The target is a WXG100 family type VII secretion target from Streptosporangiaceae.

Target sequence: MVEPMVSNPQYARLKELLDRTGEAVRQIRQAYLPAVHAMHDGKVWTGPTARDWTADLDRRQRRLLQLAQRAITAVEQELQRHPREVTAAEADQIRRRLAGRL

Starting minibinder sequence: MVEAMIEEVSDYSIARLLSLLFRLVKEAFERGDKGIEKAKRKAKSPKDRKKLKKLAKKFKKGRKALEKFEKAEESDDPFPRLRKLAEEEEEEES

The predicted pose of the binder on its target:
């Protein structure tokens, strides 16, 4: 029979990276969106300076979400390039590469 | 062997994007904190100042949560290692 297959350490680490990136994005949204909403409602602070800050917050929010989507997509694409399981020998080789960066 | 090196370069690009994302998030929270503080100084109502204080606490809470994720566990976890490599490359590009 063939050698037993084990979890691919690279796939496992990328999956964890994806999960952590998603959590970071969720934390950003939960922290940032109420502030943007409050500024857009205009009930807390108004006038030309308030409009300038609201516009700045909007631009930064859009840029952050854009970059977050790019990061999530990049991890998802890389994840799909790796098998979920490999041989024990392959797993050992992968672990050594991850520990050494090379 | 070449394929393994190409895969490591790809992971490095992901680490660079994540490093940039975390940096931009920190800047956004800092900008938001400064804006909220300026708004508190200009607020005429104690109720408005209290509302702005609540918003500042939400920003601080989010920043602390992100700092905890930046202190992600190490050893075999590639996330912290990949981020460190991306930061080193960025410094060399100066």
């Amino acid at each position: 029979m063939v050698e037993p297959m084990v979890s691919n350490p690279q796939y496992a680490r990328l999956k964890e990276l994806l999960d952590r990136t998603g959590e970071a994005v969720r934390q950003i949204r939960q922290a940032y969106l109420p502030a943007v909403h409050a500024m857009h409602d205009g009930k807390v602070w108004t006038g030309p300076t308030a409009r300038d800050w609201t516009a700045d917050l909007d631009r930064r929010q859009r840029r952050l979400l854009q970059l977050a989507q790019r990061a999530i997509t990049a991890v998802e694409q890389e994840l799909q390039r790796h098998p979920r399981e490999v041989t024990a020998a392959e797993a050992d080789q992968i672990r050594r590469r991850l520990a050494g960066r090379l | 062997m070449v394929e393994a090196m190409i895969e490591e370069v790809s992971d490095y690009s992901i680490a660079r994007l994540l490093s940039l994302l975390f940096r931009l998030v920190k800047e956004a929270f800092e900008r938001g904190d400064k804006g909220i503080e300026k708004a508190k100084r200009k607020a005429k109502s104690p109720k408005d100042r209290k509302k702005l204080k609540k918003l500042a606490k939400k920003f601080k809470k989010g920043r602390k949560a992100l700092e905890k994720f930046e202190k992600a566990e190490e050893s075999d976890d590639p996330f912290p290692r990949l981020r460190k490599l991306a930061e080193e490359e960025e410094e060399e590009e100066s």

All structures and outcomes here come from computational prediction rather than measurement, so real binding may differ.

## Variant 1: R31S

Q: The starting design is the first template, the design to which swaps are applied. What happens when R31S replaces a long, positive side chain in its first helix with a small, polar one?

A: Predicted affinity stays about the same. Neither design settles convincingly on the target, so there are no reliable contacts to compare. The template is unchanged.

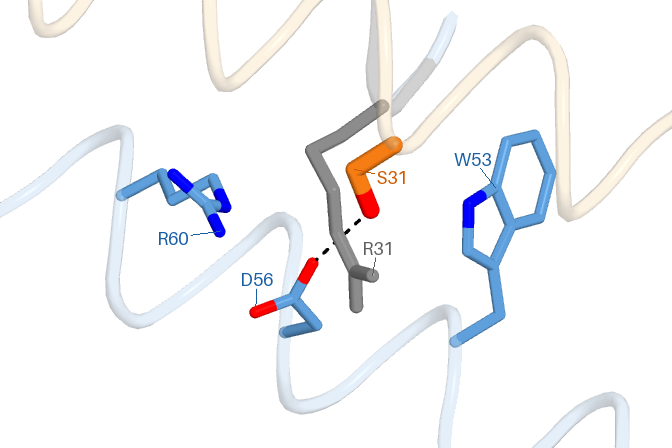
R31S, with the old side chain in gray, the new one in orange and target residues Trp53, Asp56 and Arg60 in blue. These views use one predicted model apiece and draw its polar contacts as dashes; a bond that most other predictions lack is treated as absent in the text.

## Variant 2: K38L

Q: K38L trades a charged lysine in the binder's first helix for a hydrophobic leucine. How does the variant compare?

A: It is neither a better nor a poorer predicted binder. Leucine can bury nonpolar surface, but the binder's placement is uncertain with either residue. The swap is not kept.

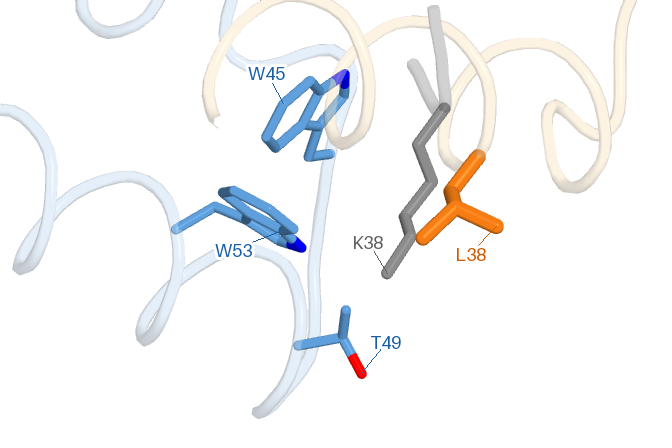
K38L, shown with target residues Trp45, Thr49 and Trp53.

## Variant 3: R31S, D76N and R81Y

Q: What is the effect of removing a charge from each binder helix, with R31S in the first, D76N in the second and R81Y in the third?

A: Little change in affinity is expected. Unlike the template, this variant does show definable contacts. The backbone of binder Ser31 hydrogen-bonds to target Trp53, while binder Tyr81 lies against target Arg13 and hydrogen-bonds to the backbone of target Leu98. Binder Asn76 finds no consistent partner. Why the new contacts bring no advantage is unclear, and the starting design remains the template.

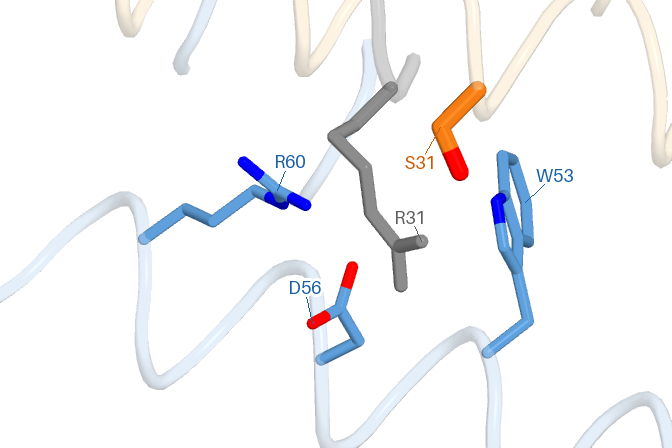
The R31S swap of this variant, with target residues Trp53, Asp56 and Arg60.

## Variant 4: L85Y

Q: L85Y puts an aromatic ring with a hydroxyl group into the binder's third helix. What follows?

A: The variant is a comparable predicted binder. The template gives no trustworthy picture of binder Leu85 at an interface, and the new tyrosine forms no lasting interaction with the target. Leucine stays.

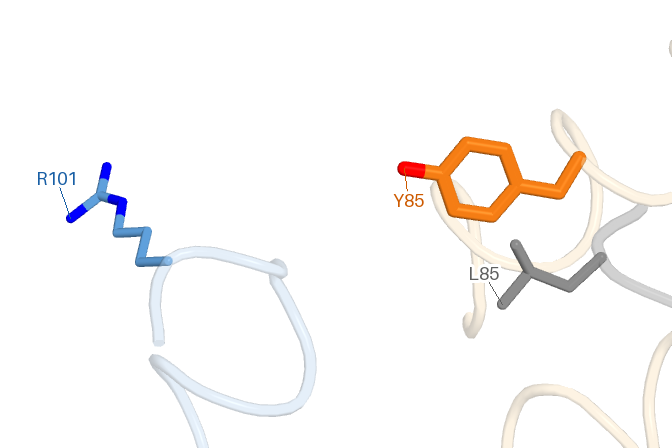
L85Y, shown with target residue Arg101.

## Variant 5: A39L

Q: How does the design respond when A39L enlarges a small hydrophobic side chain in its first helix?

A: Expected affinity hardly moves. With alanine or leucine, the binder has no well-defined place on the target, so the extra bulk cannot be tied to any contact. The swap is set aside.

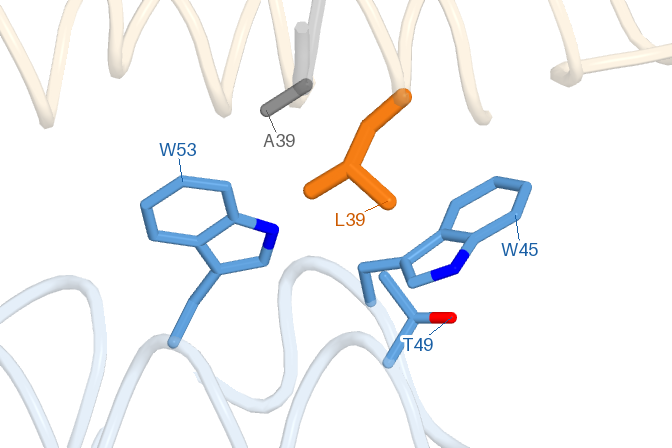
A39L, shown with target residues Trp45, Thr49 and Trp53.

## Variant 6: E8T and R31S

Q: E8T and R31S replace an acidic and a basic residue in the binder's first helix with small hydroxyl-bearing ones. What does the pair do?

A: It leaves predicted affinity essentially unchanged. How the two proteins meet is unresolved both before and after, and neither swap is carried forward here.

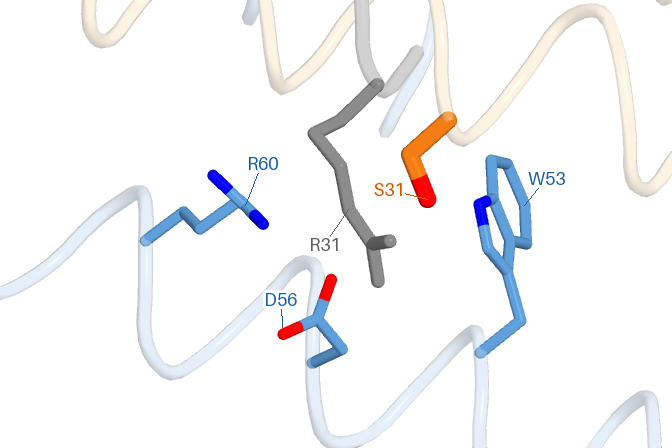
R31S from this pair, with target residues Trp53, Asp56 and Arg60.

## Variant 7: L18V

Q: L18V shortens a hydrophobic side chain in the binder's first helix by one carbon. What is the result?

A: The swap is expected to enhance affinity. Where the leucine version has no dependable placement, the variant takes up a defined one, with binder Val18 resting against target Leu17 and Arg20. Valine suits both a leucine and the nonpolar stem of an arginine, and its shorter reach may let the helices fit together more easily. This variant becomes the template.

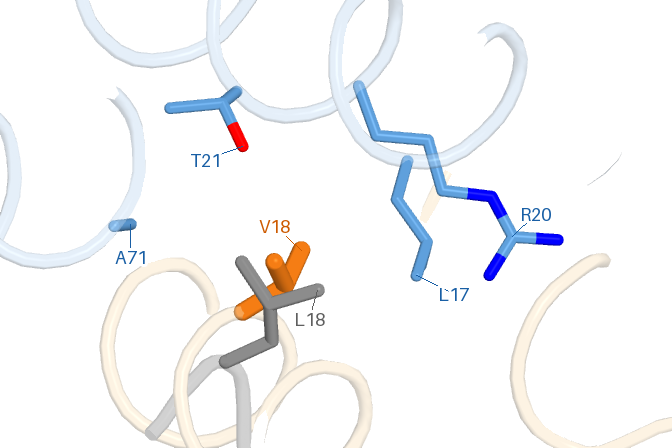
L18V, shown with target residues Leu17, Arg20, Thr21 and Ala71.

## Variant 8: G62L

Q: What happens when G62L adds a branched hydrophobic side chain at a glycine in the binder's second helix?

A: The result is a much poorer predicted binder. In the template, binder Gly62 just grazes target Gln27. With leucine there, the whole binder loses its defined placement. A plausible reading is that the helices pass too closely here to admit a bulky side chain. Glycine is retained.

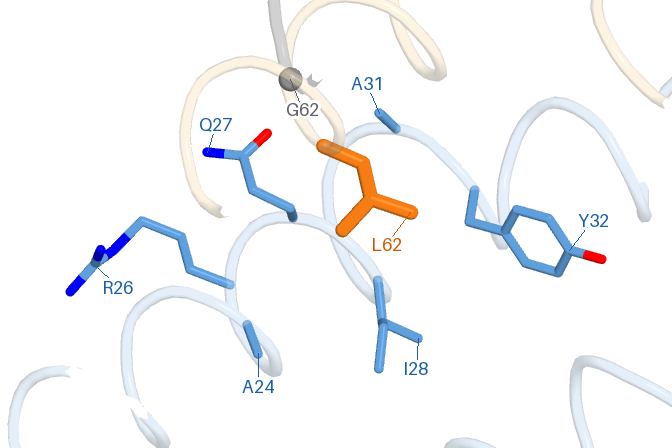
G62L, with the variant laid onto the earlier design's pose and target residues Ala24, Arg26, Gln27, Ile28, Ala31 and Tyr32 drawn.

## Variant 9: F22Y, E27L and L52Q

Q: F22Y and E27L alter the binder's first helix, and L52Q its second. How does the combination fare?

A: It is expected to reduce affinity sharply. In the template, binder Phe22 leans on target Arg20 and Ala24, binder Glu27 brushes target Arg60, and binder Leu52 sits against target Val44. The variant can no longer be placed reliably. Adding polar groups at two hydrophobic contacts could be responsible, but the swaps arrive together and none can be singled out. All three are dropped.

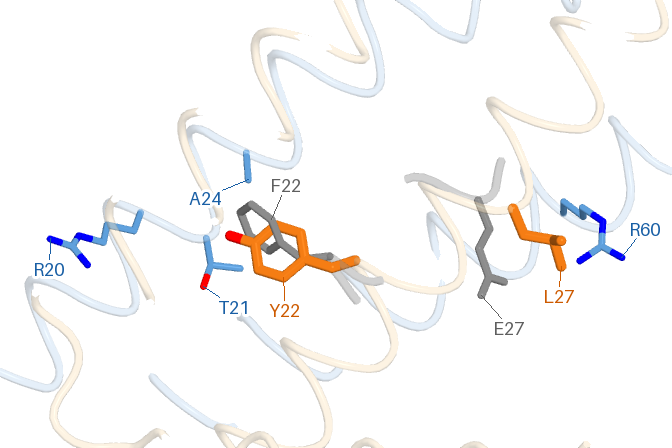
F22Y and E27L, shown with target residues Arg20, Thr21, Ala24 and Arg60.

## Variant 10: D76N

Q: D76N removes a negative charge at the end of the binder's second helix while keeping the side chain's shape. What does it do to this template?

A: It gives a better predicted binder. Neither aspartate nor asparagine holds a consistent contact with the target, so local interactions do not explain the gain. Elsewhere, binder Leu21 now meets target Thr21, which suggests an indirect adjustment of the fit. D76N joins L18V in the template.

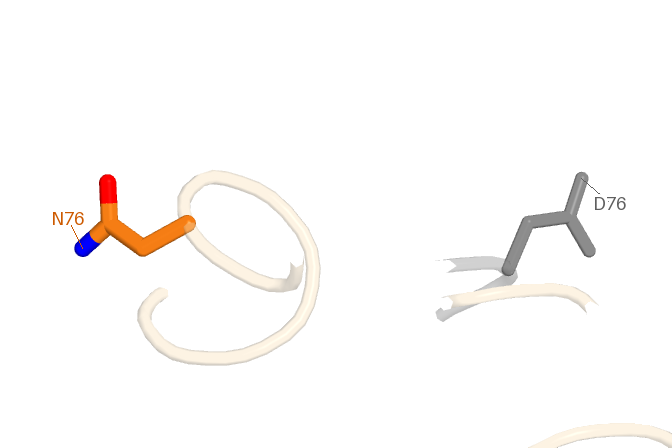
D76N, with the old binder laid onto the new pose and no target residue close enough to draw.

## Variant 11: F79V

Q: In the loop between the binder's second and third helices, F79V exchanges an aromatic ring for a small branched side chain. What is the effect?

A: Reduced affinity is expected. Binder Phe79 lies against target Arg13, whereas valine keeps no regular hold on the target. Binder Leu66 gains a contact with target Ala24, but binder Leu21 loses its contact with target Thr21. An aromatic face is a good partner for arginine, and valine probably lacks the reach and area to replace it. The template keeps phenylalanine.

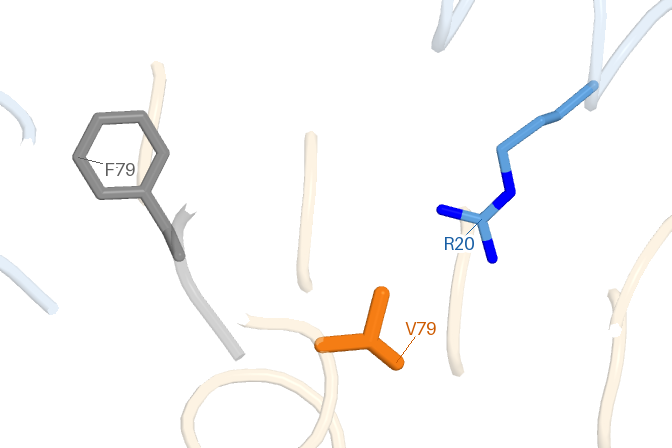
F79V, with the old binder laid onto the new pose and target residue Arg20 drawn.

## Variant 12: V9R

Q: V9R introduces a long, positive side chain early in the binder's first helix. How does the variant compare with the template?

A: It is a poorer predicted binder. Binder Val9 makes glancing contact with target Glu78. Arginine could in principle pair with that glutamate, but it forms no persistent interaction. Binder Pro78 picks up target Arg13, while binder Val18 parts from target Arg20 and binder Leu21 from target Thr21. The cost may lie in this disturbed packing, and the swap is not kept.

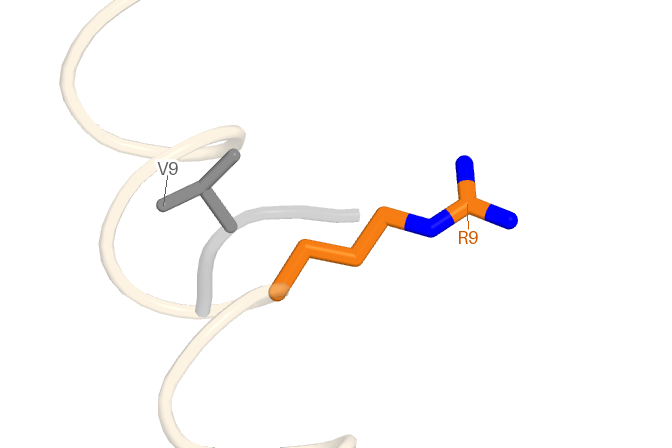
V9R, with the old binder laid onto the new pose and no target residue near enough to appear.

## Variant 13: G35N and D48A

Q: G35N adds an amide side chain to the binder's first helix, and D48A removes an acidic group from its second. What comes of the two together?

A: They are expected to enhance affinity. Binder Gly35 only skims target Trp45 and Trp53, while Asn35 settles against Trp53. Binder Asp48 presses on target Val44, which Ala48 scarcely reaches. Covering a tryptophan and taking a charge away from a valine are both plausible benefits, though their shares cannot be separated.

Other contacts rearrange too. Binder Glu70 gains a salt bridge to target Arg20, and binder Phe22 moves from target Ala24 to Glu23. Binder Leu21 leaves target Thr21, and binder Arg31 loses its salt bridge to target Asp56. Both swaps enter the template.

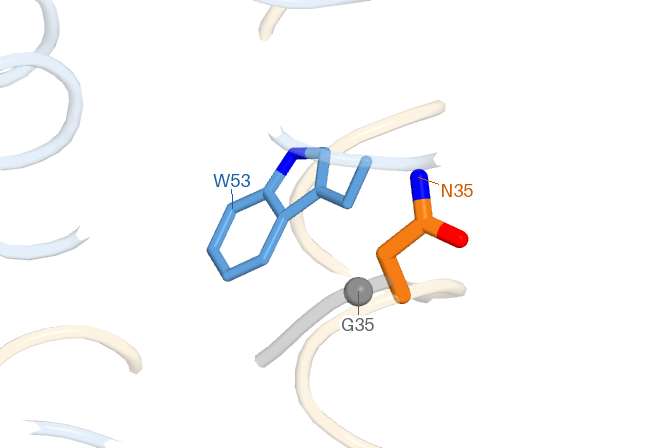
G35N, shown with target residue Trp53.

## Variant 14: K58E and F59W

Q: In the binder's second helix, K58E reverses a charge and F59W enlarges the neighboring aromatic side chain. What is the outcome?

A: This variant is a far poorer predicted binder. Binder Lys58 lightly contacts target Gln30, Ala31 and Pro34, and Glu58 keeps only the faint contact with Pro34. Binder Trp59 retains phenylalanine's partners, target Tyr32 and Ala35, and also reaches Leu57.

However, the whole binder shifts. Its Phe69 gains target Ala24, but its Ile14, Ala15 and Val18 lose target Glu78, Leu17 and Arg20, respectively. The larger ring may lever the first helix out of position, though the charge reversal could also contribute. Neither swap is adopted.

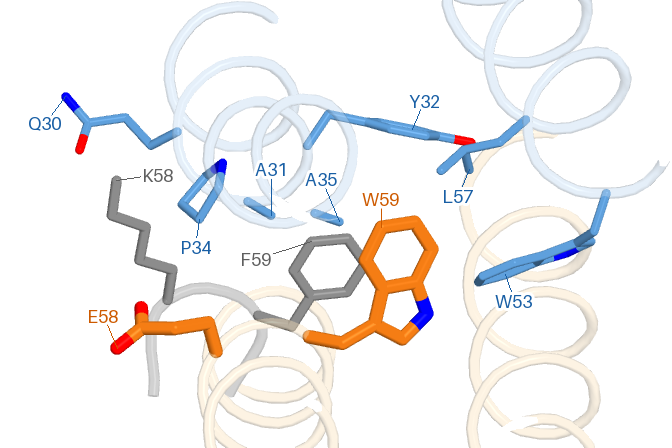
F59W and K58E, shown with target residues Gln30, Ala31, Tyr32, Pro34, Ala35, Trp53 and Leu57.

## Variant 15: I14V

Q: What happens when I14V trims one carbon from a branched side chain in the binder's first helix?

A: Affinity is predicted to be much the same. Binder Ile14 rests on target Glu78, while Val14 rests on target Ala74 and Val75. One modest contact surface seems to substitute for another. The template keeps isoleucine.

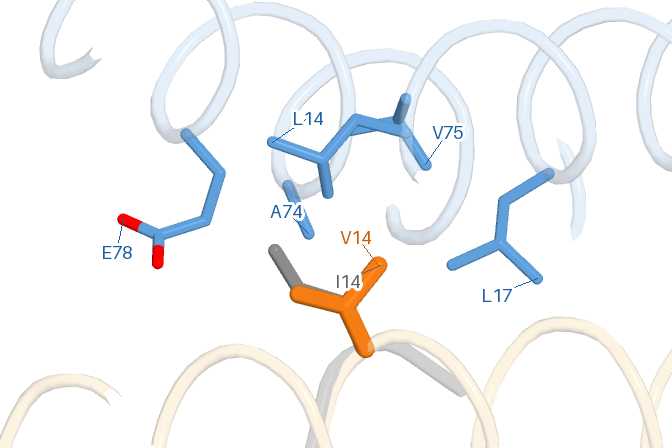
I14V, shown with target residues Leu14, Leu17, Ala74, Val75 and Glu78.

## Variant 16: R31S, K58S and E73M

Q: R31S in the binder's first helix, with K58S and E73M in its second, replaces three charged residues with neutral ones. How does the design respond?

A: Enhanced affinity is expected. Binder Arg31 sits near the similarly charged target Arg60, whereas Ser31 hydrogen-bonds to target Asp56. Binder Ser58 exchanges lysine's glancing contacts for a hydrogen bond to the backbone of target Ala31. Binder Glu73 lies against target Arg20 and forms a salt bridge with it, but is also close to the negative target Glu16. Met73 instead makes hydrophobic contact with target Leu17.

The binder shifts as well. Its Ala28, Phe29 and Leu55 gain target Arg60, Ile28 and Pro34, respectively. Its Ala15 and Val18 leave target Leu17, and Val18 also leaves target Arg20. Relief of charge repulsion and the new contacts probably outweigh the losses, but no single swap can take the credit. R31S alone makes no evident difference in the starting design and is not isolated in this one. All three swaps are kept.

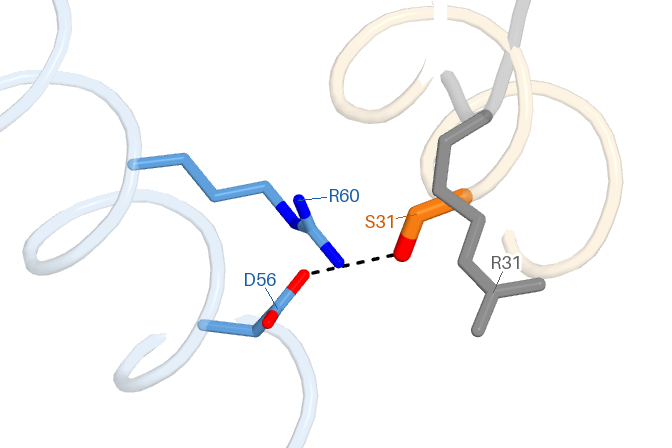
R31S in this variant, shown with target residues Asp56 and Arg60.

## What the predictions favor

Variant 16 is the best design overall and a far better predicted binder than the start, with a confidently modelled interface. It carries L18V, R31S, G35N, D48A, K58S, E73M and D76N.

Final sequence: MVEAMIEEVSDYSIARLVSLLFRLVKEAFESGDKNIEKAKRKAKSPKARKKLKKLAKSFKKGRKALEKFEKAMESNDPFPRLRKLAEEEEEEES

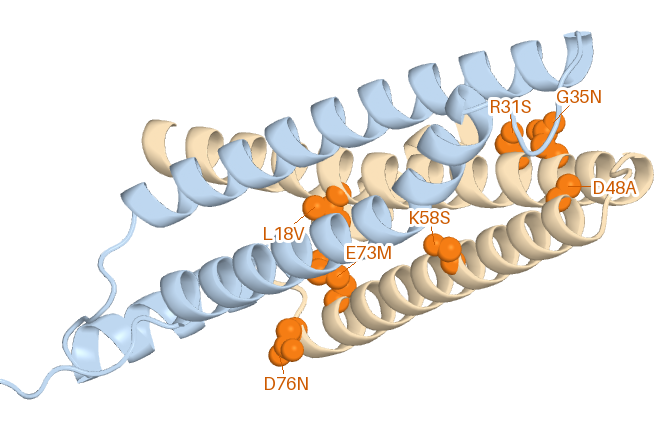
The whole final complex, with the target in pale blue, the binder in pale orange and side chains that differ from the start as orange spheres.

The predictions favor a long, mostly hydrophobic face spread over two binder helices, although many of its positions are never varied. On the first helix, binder Ile14, Leu17, Leu20, Leu21 and Leu24 follow the target from Arg63 to Glu78, and valine appears to serve equally well at position 14. Binder Phe29, Leu55 and Phe59 cover the target stretch from Ile28 to Ala38, while binder Phe69 and Met73 cover Leu17 to Ala24.

At one end, binder Asn35 and Ile36 meet target Trp53, binder Lys38 and Ala39 meet target Trp45, and binder Leu52 meets target Val44. At the other, the binder loop lies over target Arg13, Leu14 and Leu17, with phenylalanine preferred to valine at binder position 79. Valine is favored over leucine at binder position 18 in the starting design, although its early contacts are gone from the final complex.

Polar contacts complete this face. Short serines at binder positions 10, 31 and 58 hydrogen-bond to target Glu78, Asp56 and the Ala31 backbone, respectively, and binder Asp11 pairs with target Arg101. Neutral asparagine is favored over aspartate at binder position 76. The support for neutral residues at 31, 48, 58 and 73 comes from combined swaps.

The predictions argue against bulk at binder Gly62 and arginine at binder position 9. With less certainty about the individual causes, they also disfavor making binder Phe22 and Leu52 more polar alongside E27L, combining Glu58 with Trp59 in the binder, and leaving like charges beside target Glu16 and Arg60.